# Substitutions at a nanobody interface with the SurA PpiC domain

A lone tyrosine sits at the end of a helix in the PpiC domain of the chaperone SurA from Pectobacterium atrosepticum. That helix and the surface beside it formed the site for a 125-residue nanobody. All structures and binding effects described here came from computational prediction, not measurement.

Target sequence: NDELNLSHILLPLPENPTQQQVDEAENLATSLVKQISEGADFGKLAITYSSDSQALKGGQMGWGKLQEIPTLFAERLTQVQKGQVVGPIRSGVGFHILKVND

Starting nanobody: QVQLVETGGGLVQPGGSLRLSCTASGFTSNTLKENWVRQAPGKGLEWLSGIIIVLGVSYYADSVKGRFTISRDNAKNTLYLQMNSLQPDDTAVYFCAKIEAEDGGSPGFDPEIIWGQGTQVTVSS

The two are predicted to dock like this:
């Protein structure tokens, strides 16, 4: 079974961000990862902080095949178990946090 | 109780501009994210723009980037959406939404989505 059910948080950066903006977004992303590891609900944090189009649905992306997942995420996701959170991962649009659901 | 009221909708010709306002009544001390969303006839909700307050970052869907601008007047407790270069495909009911929470991410954190009633925008010659 090569399918993963994922949830996603995107903390956005503006175009051409300052170092301070990058640091603030990274600090928030790191804080959210820590909060999730301590029991905070991923979906509630997505509703609150994510700029992704699925944010108001708790960041749920649904089931997808591993080969259809962007390369940026795929290597990190092959190393984690169900329920684990991955991130923060930096891209051109901001910092990503992912959770492998059941 | 916080209530959100959108104003500024109406009929405009293609190429025109409108500015939507979303005014909150009541006390709003814990707003964490603010959004504009629209629903075109017969379609689902389309998220357009938002502000993540702690980061001070505004973001936009690709479909409106460059044409729409989100902004906020804290003194008036009002969120704005400036819409330029409007086309018939922009015809929709436009809603604001605010995300509020008392604790800001602690365990037991329970954010609430507050929706406005919506305002109609019609782009037609």
């Amino acid at each position: 079974n090569d399918e993963l059910n994922l949830s996603h948080i995107l903390l956005p950066l503006p175009e051409n961000p300052t170092q301070q903006q990058v640091d603030e977004a990274e600090n928030l992303a790191t804080s959210l990862v820590k909060q999730i590891s301590e029991g905070a609900d991923f979906g509630k944090l997505a509703i609150t902080y994510s700029s992704d189009s699925q944010a108001l649905k708790g960041g749920q992306m649904g089931w997808g095949k591993l080969q259809e997942i962007p390369t940026l995420f795929a290597e990190r996701l092959t190393q984690v178990q169900k329920g684990q959170v991955v991130g923060p991962i930096r891209s051109g649009v901001g910092f990503h946090i992912l959770k492998v659901n059941d | 109780q916080v209530q959100l009221v959108e104003t500024g909708g109406g009929l405009v010709q293609p190429g025109g501009s409108l500015r939507l306002s979303c005014t909150a009544s009541g006390f709003t001390s814990n707003t964490l994210k603010e959004n504009w969303v629209r629903q075109a006839p017969g379609k689902g909700l389309e998220w357009l723009s938002g502000i993540i307050i702690v980061l001070g970052v505004s973001y936009y869907a690709d479909s409106v980037k460059g044409r729409f601008t989100i902004s906020r007047d804290n003194a008036k407790n009002t969120l704005y959406l400036q819409m330029n270069s409007l086309q018939p495909d922009d015809t929709a009911v436009y809603f604001c939404a605010k995300i509020e929470a008392e604790d800001g991410g602690s365990p037991g954190f329970d954010p609430e989505i507050i929706w406005g009633q919506g305002t109609q925008v019609t782009v037609s010659s």

Numbering runs sequentially along each chain, without an antibody scheme. Initially, the binder's CDR1 and CDR3 lay against the target helix spanning Lys44 to Tyr49, while CDR2 reached from Tyr49 toward target Pro12, Pro14 and Leu28. Each trial made one substitution in the incumbent, the best binder design so far.

## 1. Gly105 to Ser

The binder bearing Gly105 to Ser was predicted to stick about as well as the starting design, which remained the incumbent. Both residues at this CDR3 position only grazed target Gln35, so the added hydroxyl apparently had little to engage.

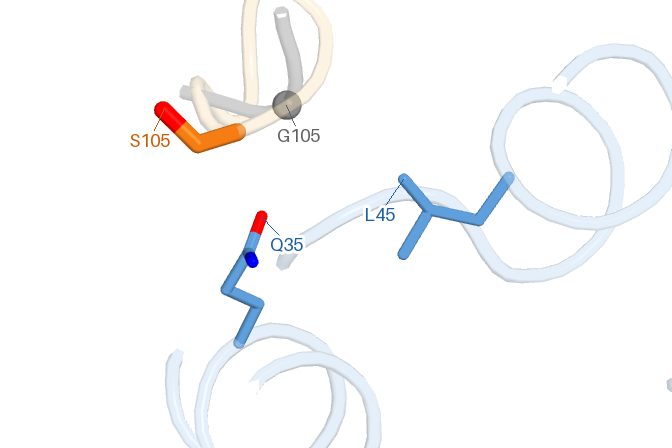
Binder Gly105 (gray) to Ser (orange), with target Gln35 and Leu45 (blue). These views use one predicted model apiece and draw its polar contacts as dashes; the discussion ignores those that don't recur across predictions.

## 2. Lys33 to Ser

Where Lys33 was changed to Ser, predicted affinity fell sharply. This CDR1 lysine had hydrogen-bonded to the backbone of target Ile47 and Ser50 while resting against Thr48. With serine, the binder could not be placed reliably. Carbonyls exposed at a helix end suit an ammonium group, and serine was probably too short to reach them.

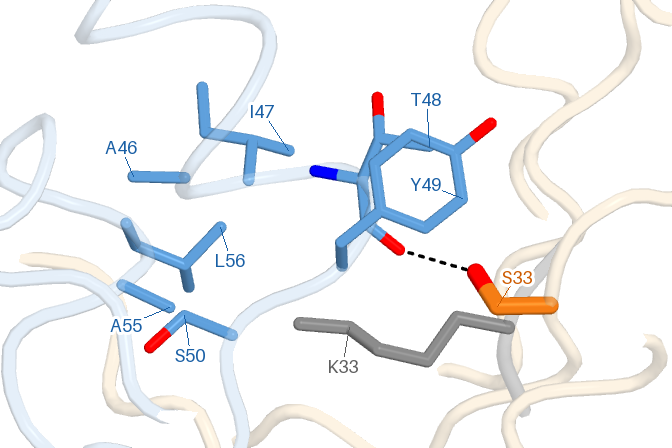
Binder Lys33 to Ser, with target Ile47, Thr48 and Ser50.

## 3. Gly104 to Pro

The Gly104 to Pro variant was modelled as a slightly better binder and became the incumbent. Glycine had made no consistent contact, whereas proline brushed target Tyr49. That touch, or a stiffer CDR3, may have supplied the small gain.

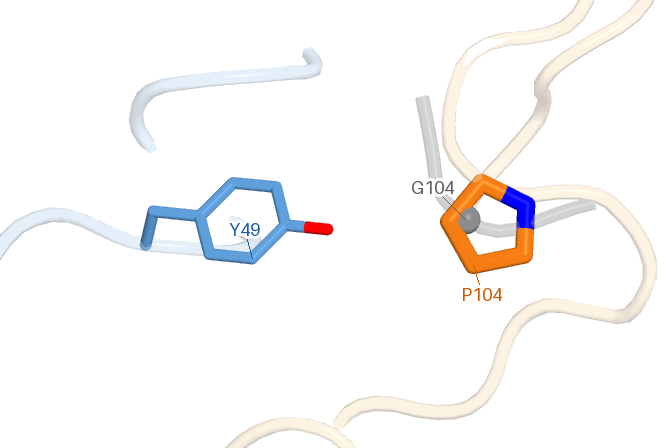
Binder Gly104 to Pro, with target Tyr49.

## 4. Val57 to Tyr

The computed effect of Val57 to Tyr was to weaken binding. In CDR2, valine had rested on target Pro12 and Pro14. Tyrosine kept both, reached Leu13 and Gln21, and hydrogen-bonded to the Pro12 backbone, but binder Phe109 lost its packing against target Lys44. Accommodating the ring may have disturbed the fit elsewhere, and valine stayed.

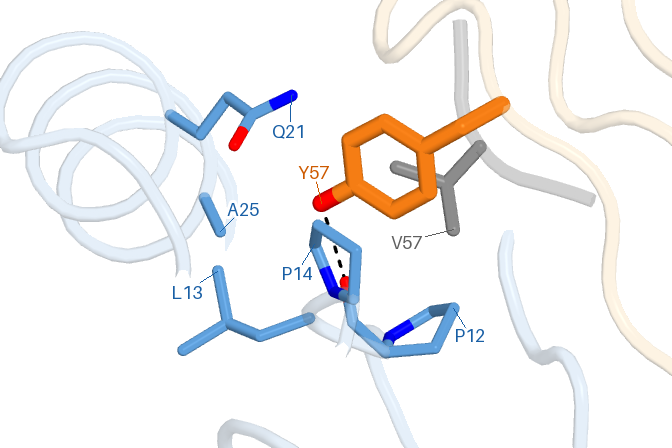
Binder Val57 to Tyr, with target Pro12, Leu13, Pro14 and Gln21.

## 5. Ile99 to Val

With the incumbent as the baseline, Ile99 to Val kept predicted affinity about level and was not adopted. The shorter CDR3 side chain held on to target Ile47 and exchanged Leu56 for Thr48, suggesting that either branched hydrophobe could serve.

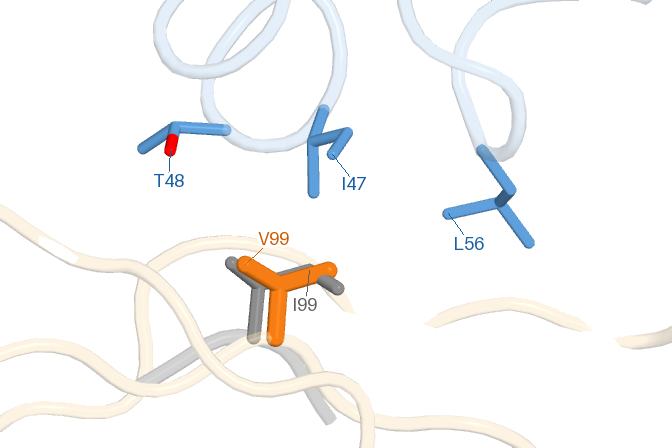
Binder Ile99 to Val, with target Ile47, Thr48 and Leu56.

## 6. Val57 to Met

The binder bearing Val57 to Met was predicted to hold the target less well than the incumbent. Methionine added target Leu13 to valine's proline contacts, but binder Leu55 lost target Ala25, and the binder's framework Trp115 lost target Leu56. As with tyrosine, extra bulk seemed to buy local contact at a cost elsewhere.

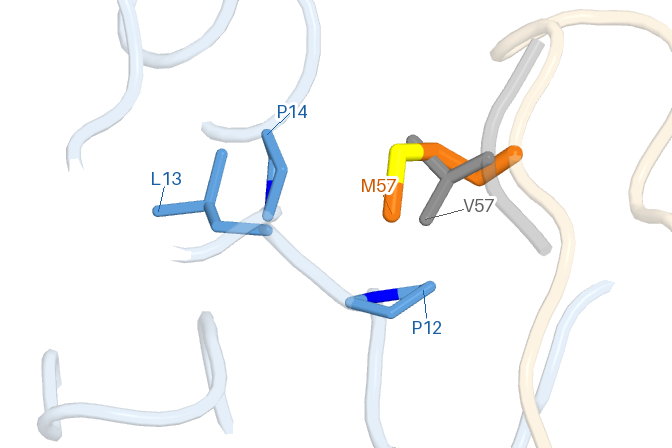
Binder Val57 to Met, with target Pro12, Leu13 and Pro14.

## 7. Tyr59 to His

Where Tyr59 became His, modelled affinity slipped. Histidine retained this CDR2 position's contacts with target Pro12 and Ser51 and added Leu10 and Val93, while further contacts formed elsewhere. The contacts therefore did not explain the loss, and tyrosine was kept.

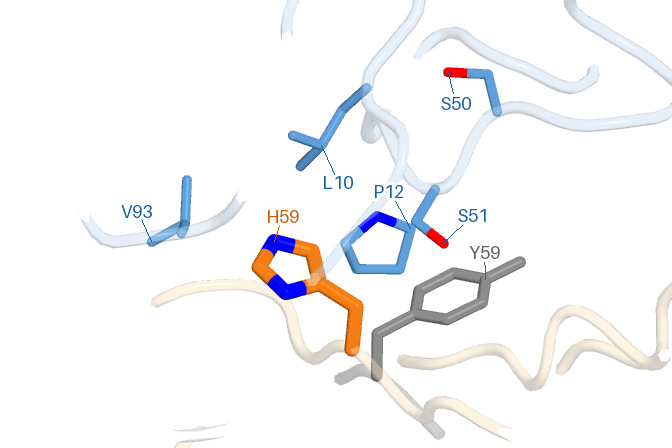
Binder Tyr59 to His, with target Leu10, Pro12, Ser51 and Val93.

## 8. Lys33 to Ser, alongside Pro104

The Lys33 to Ser variant, now carrying Pro104, was a far worse predicted binder than the incumbent. Here the lysine had hydrogen-bonded to the backbone of target Ala46 as well as Ile47 and Ser50. Its removal again left no trustworthy binding arrangement, supporting its role as an anchor.

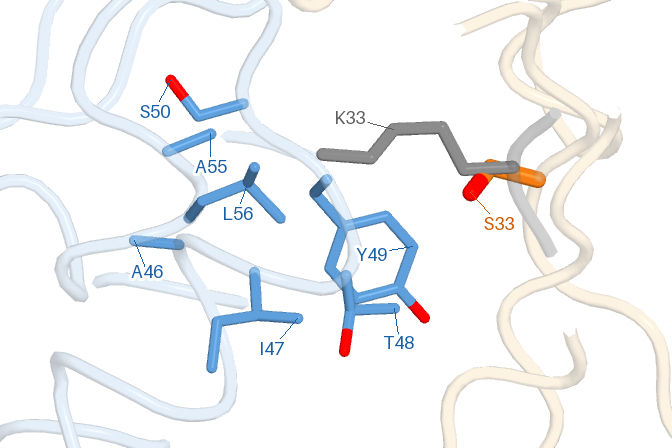
Binder Lys33 to Ser, with target Ala46, Ile47, Thr48 and Ser50.

## 9. Thr31 to Val

What Thr31 to Val did to computed binding was leave it much as it was, so the incumbent stood. Neither residue at this CDR1 position made lasting contact with the target. Elsewhere, the binder's framework Trp47 gained a hydrogen bond to the target Ser53 backbone and contact with Leu56, while binder Phe109 lost target Thr48.

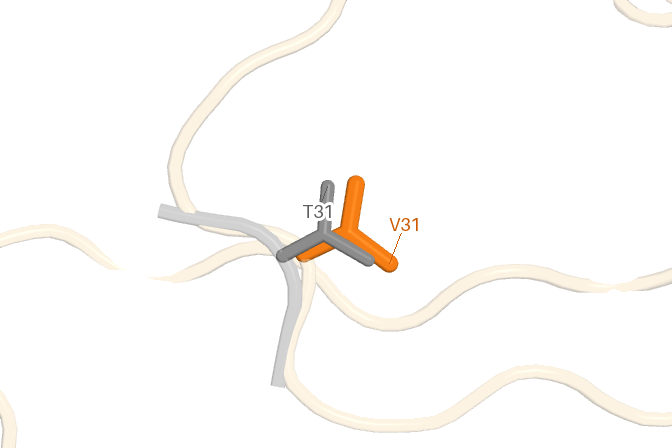
Binder Thr31 to Val, with no target residue near enough to draw.

## 10. Leu32 to Gln

Relative to the incumbent, Leu32 to Gln raised predicted affinity and was carried forward. Both side chains leaned from CDR1 onto target Thr48, but binder Pro104 now settled against target Tyr49. Glutamine can pack through its methylenes while offering an amide to water, which may have suited a position beside a partly polar threonine.

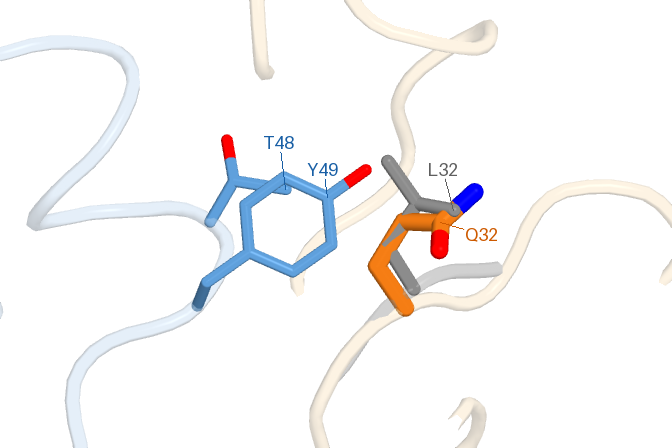
Binder Leu32 to Gln, with target Thr48 and Tyr49.

## 11. Leu55 to Lys

The binder bearing Leu55 to Lys was expected to stick far less well than the incumbent. This CDR2 leucine had covered Ala25 and Leu28 on a target helix, whereas lysine found no stable partner. Binder Gln32, Val54 and Val57 also lost target Thr48, Tyr49 and Pro12, respectively. A charge was probably unwelcome on that nonpolar patch, loosening the surrounding interface too.

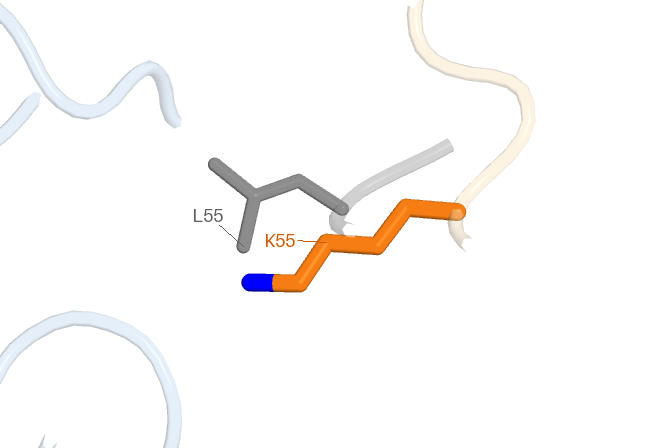
Binder Leu55 to Lys, with the old binder superposed on the new pose and no target residue near enough to draw.

## 12. Pro104 to Val

Where Pro104 was replaced by Val, predicted affinity was essentially preserved, and proline stayed. Both lay against target Tyr49. A small nonpolar surface facing the aromatic ring may thus have mattered more than proline's particular backbone constraint.

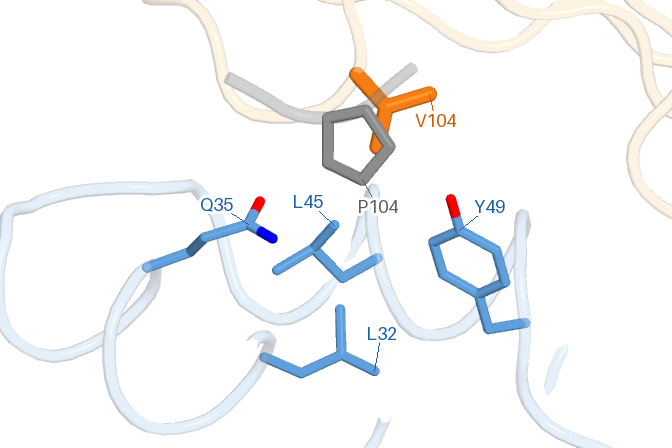
Binder Pro104 to Val, with target Gln35, Leu45 and Tyr49.

## 13. Gln32 to Ile

The Gln32 to Ile variant was modelled as a worse binder than the incumbent. Isoleucine kept target Thr48 and reached Tyr49, which gained contact with binder Lys33 but lost binder Val54. Glutamine had now outranked both leucine and isoleucine, consistent with a preference for a polar tip or a slimmer stem.

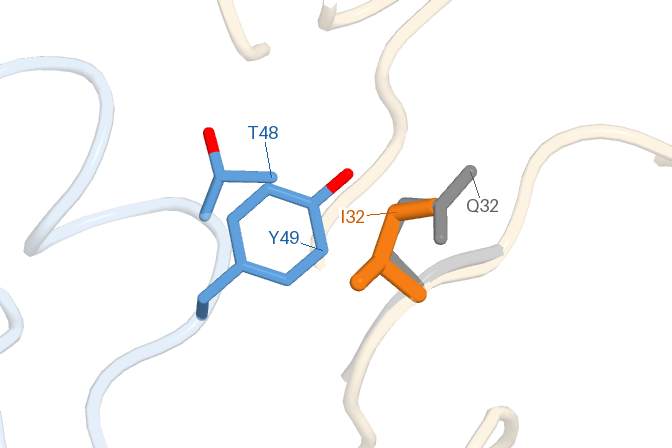
Binder Gln32 to Ile, with target Thr48 and Tyr49.

## 14. Ile52 to Leu

The predicted effect of Ile52 to Leu was to strengthen binding, and this variant became the incumbent. In its parent, the CDR2 isoleucine had touched only target Pro12. Leucine bridged Pro12 and Tyr49, and binder Lys33 also gained contact with that tyrosine. Moving the branch one carbon outward probably improved the fit without adding volume.

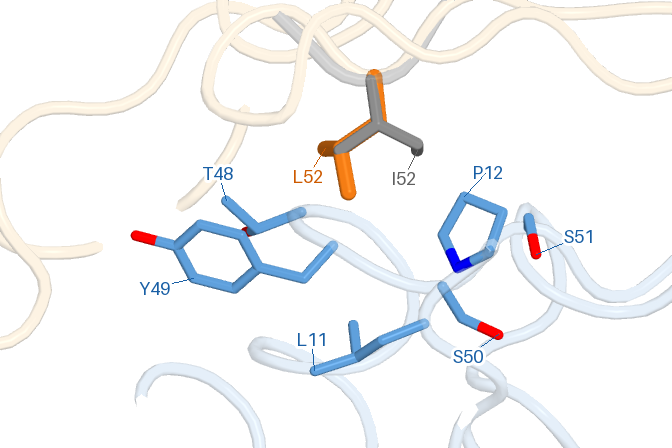
Binder Ile52 to Leu, with target Pro12, Tyr49 and Ser51.

## 15. Ile99 to Val, alongside Gln32 and Leu52

Against the new incumbent, Ile99 to Val again held computed affinity near baseline and was not retained. Valine kept target Ile47 but gave up Leu56, which binder Asn35 now touched. Reaching Leu56 from this position appeared dispensable.

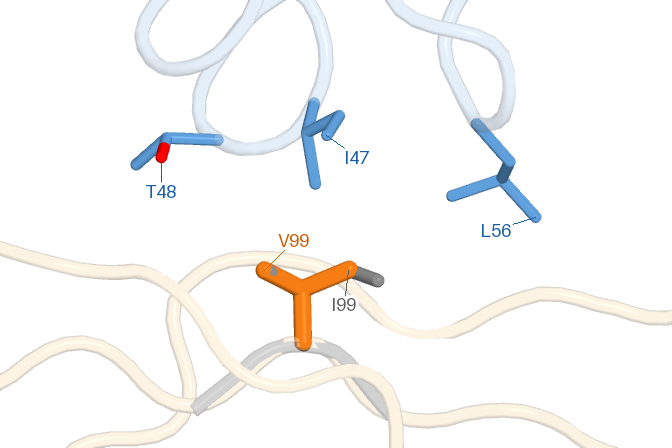
Binder Ile99 to Val, with target Ile47, Thr48 and Leu56.

## 16. Ile99 to Met

The binder bearing Ile99 to Met was predicted to grip the target far more weakly than the incumbent. Methionine kept target Ile47 and traded Leu56 for Thr48, as valine had done harmlessly in trial 5. Among other shifts, however, binder Lys33 lost its hydrogen bond to target Ala46. The longer, unbranched chain may have unsettled the lysine anchor.

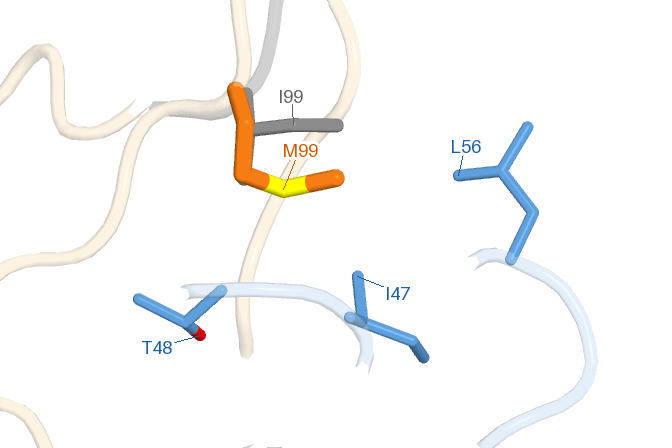
Binder Ile99 to Met, with target Ile47, Thr48 and Leu56.

## The best design and what the target favors

The top-ranked design carried Gly104 to Pro, Leu32 to Gln and Ile52 to Leu. Its interface was confidently modelled, and its predicted binding was far better than that of the starting nanobody.

Final nanobody: QVQLVETGGGLVQPGGSLRLSCTASGFTSNTQKENWVRQAPGKGLEWLSGILIVLGVSYYADSVKGRFTISRDNAKNTLYLQMNSLQPDDTAVYFCAKIEAEDPGSPGFDPEIIWGQGTQVTVSS

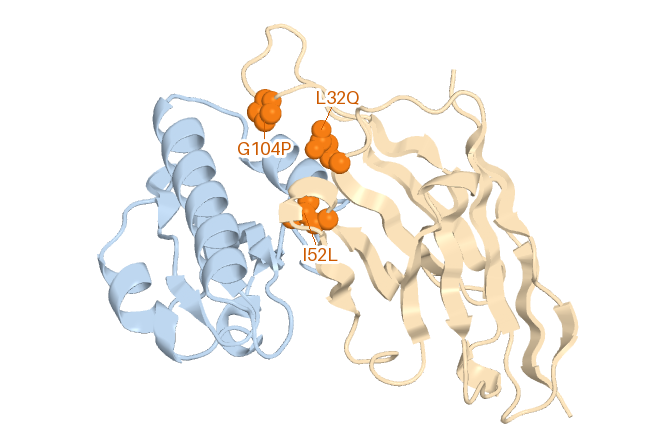
The final complex, with the target pale blue, the binder pale orange and the substituted binder side chains Gln32, Leu52 and Pro104 as orange spheres.

The predictions favored a binder anchored by Lys33 on the backbone at the target's helix end and by Leu55 on the patch around target Ala25 and Leu28. Against target Tyr49 they preferred leucine at binder position 52 and proline or valine at 104, and against target Ile47, isoleucine or valine at 99. Polar Gln32, compact Val57 and aromatic Tyr59 were the binder's best tested choices at their positions. Binder Phe109 on the helix and the salt bridge from binder Asp110 to target Lys44 also belonged to the interface, though neither position was varied.

The predictions argued against shortening binder Lys33, putting a charge at 55, enlarging 57, or using histidine at 59 or methionine at 99. Extra contacts alone were a poor guide, and the models favored side chains that fitted their own patch while leaving the anchors in place.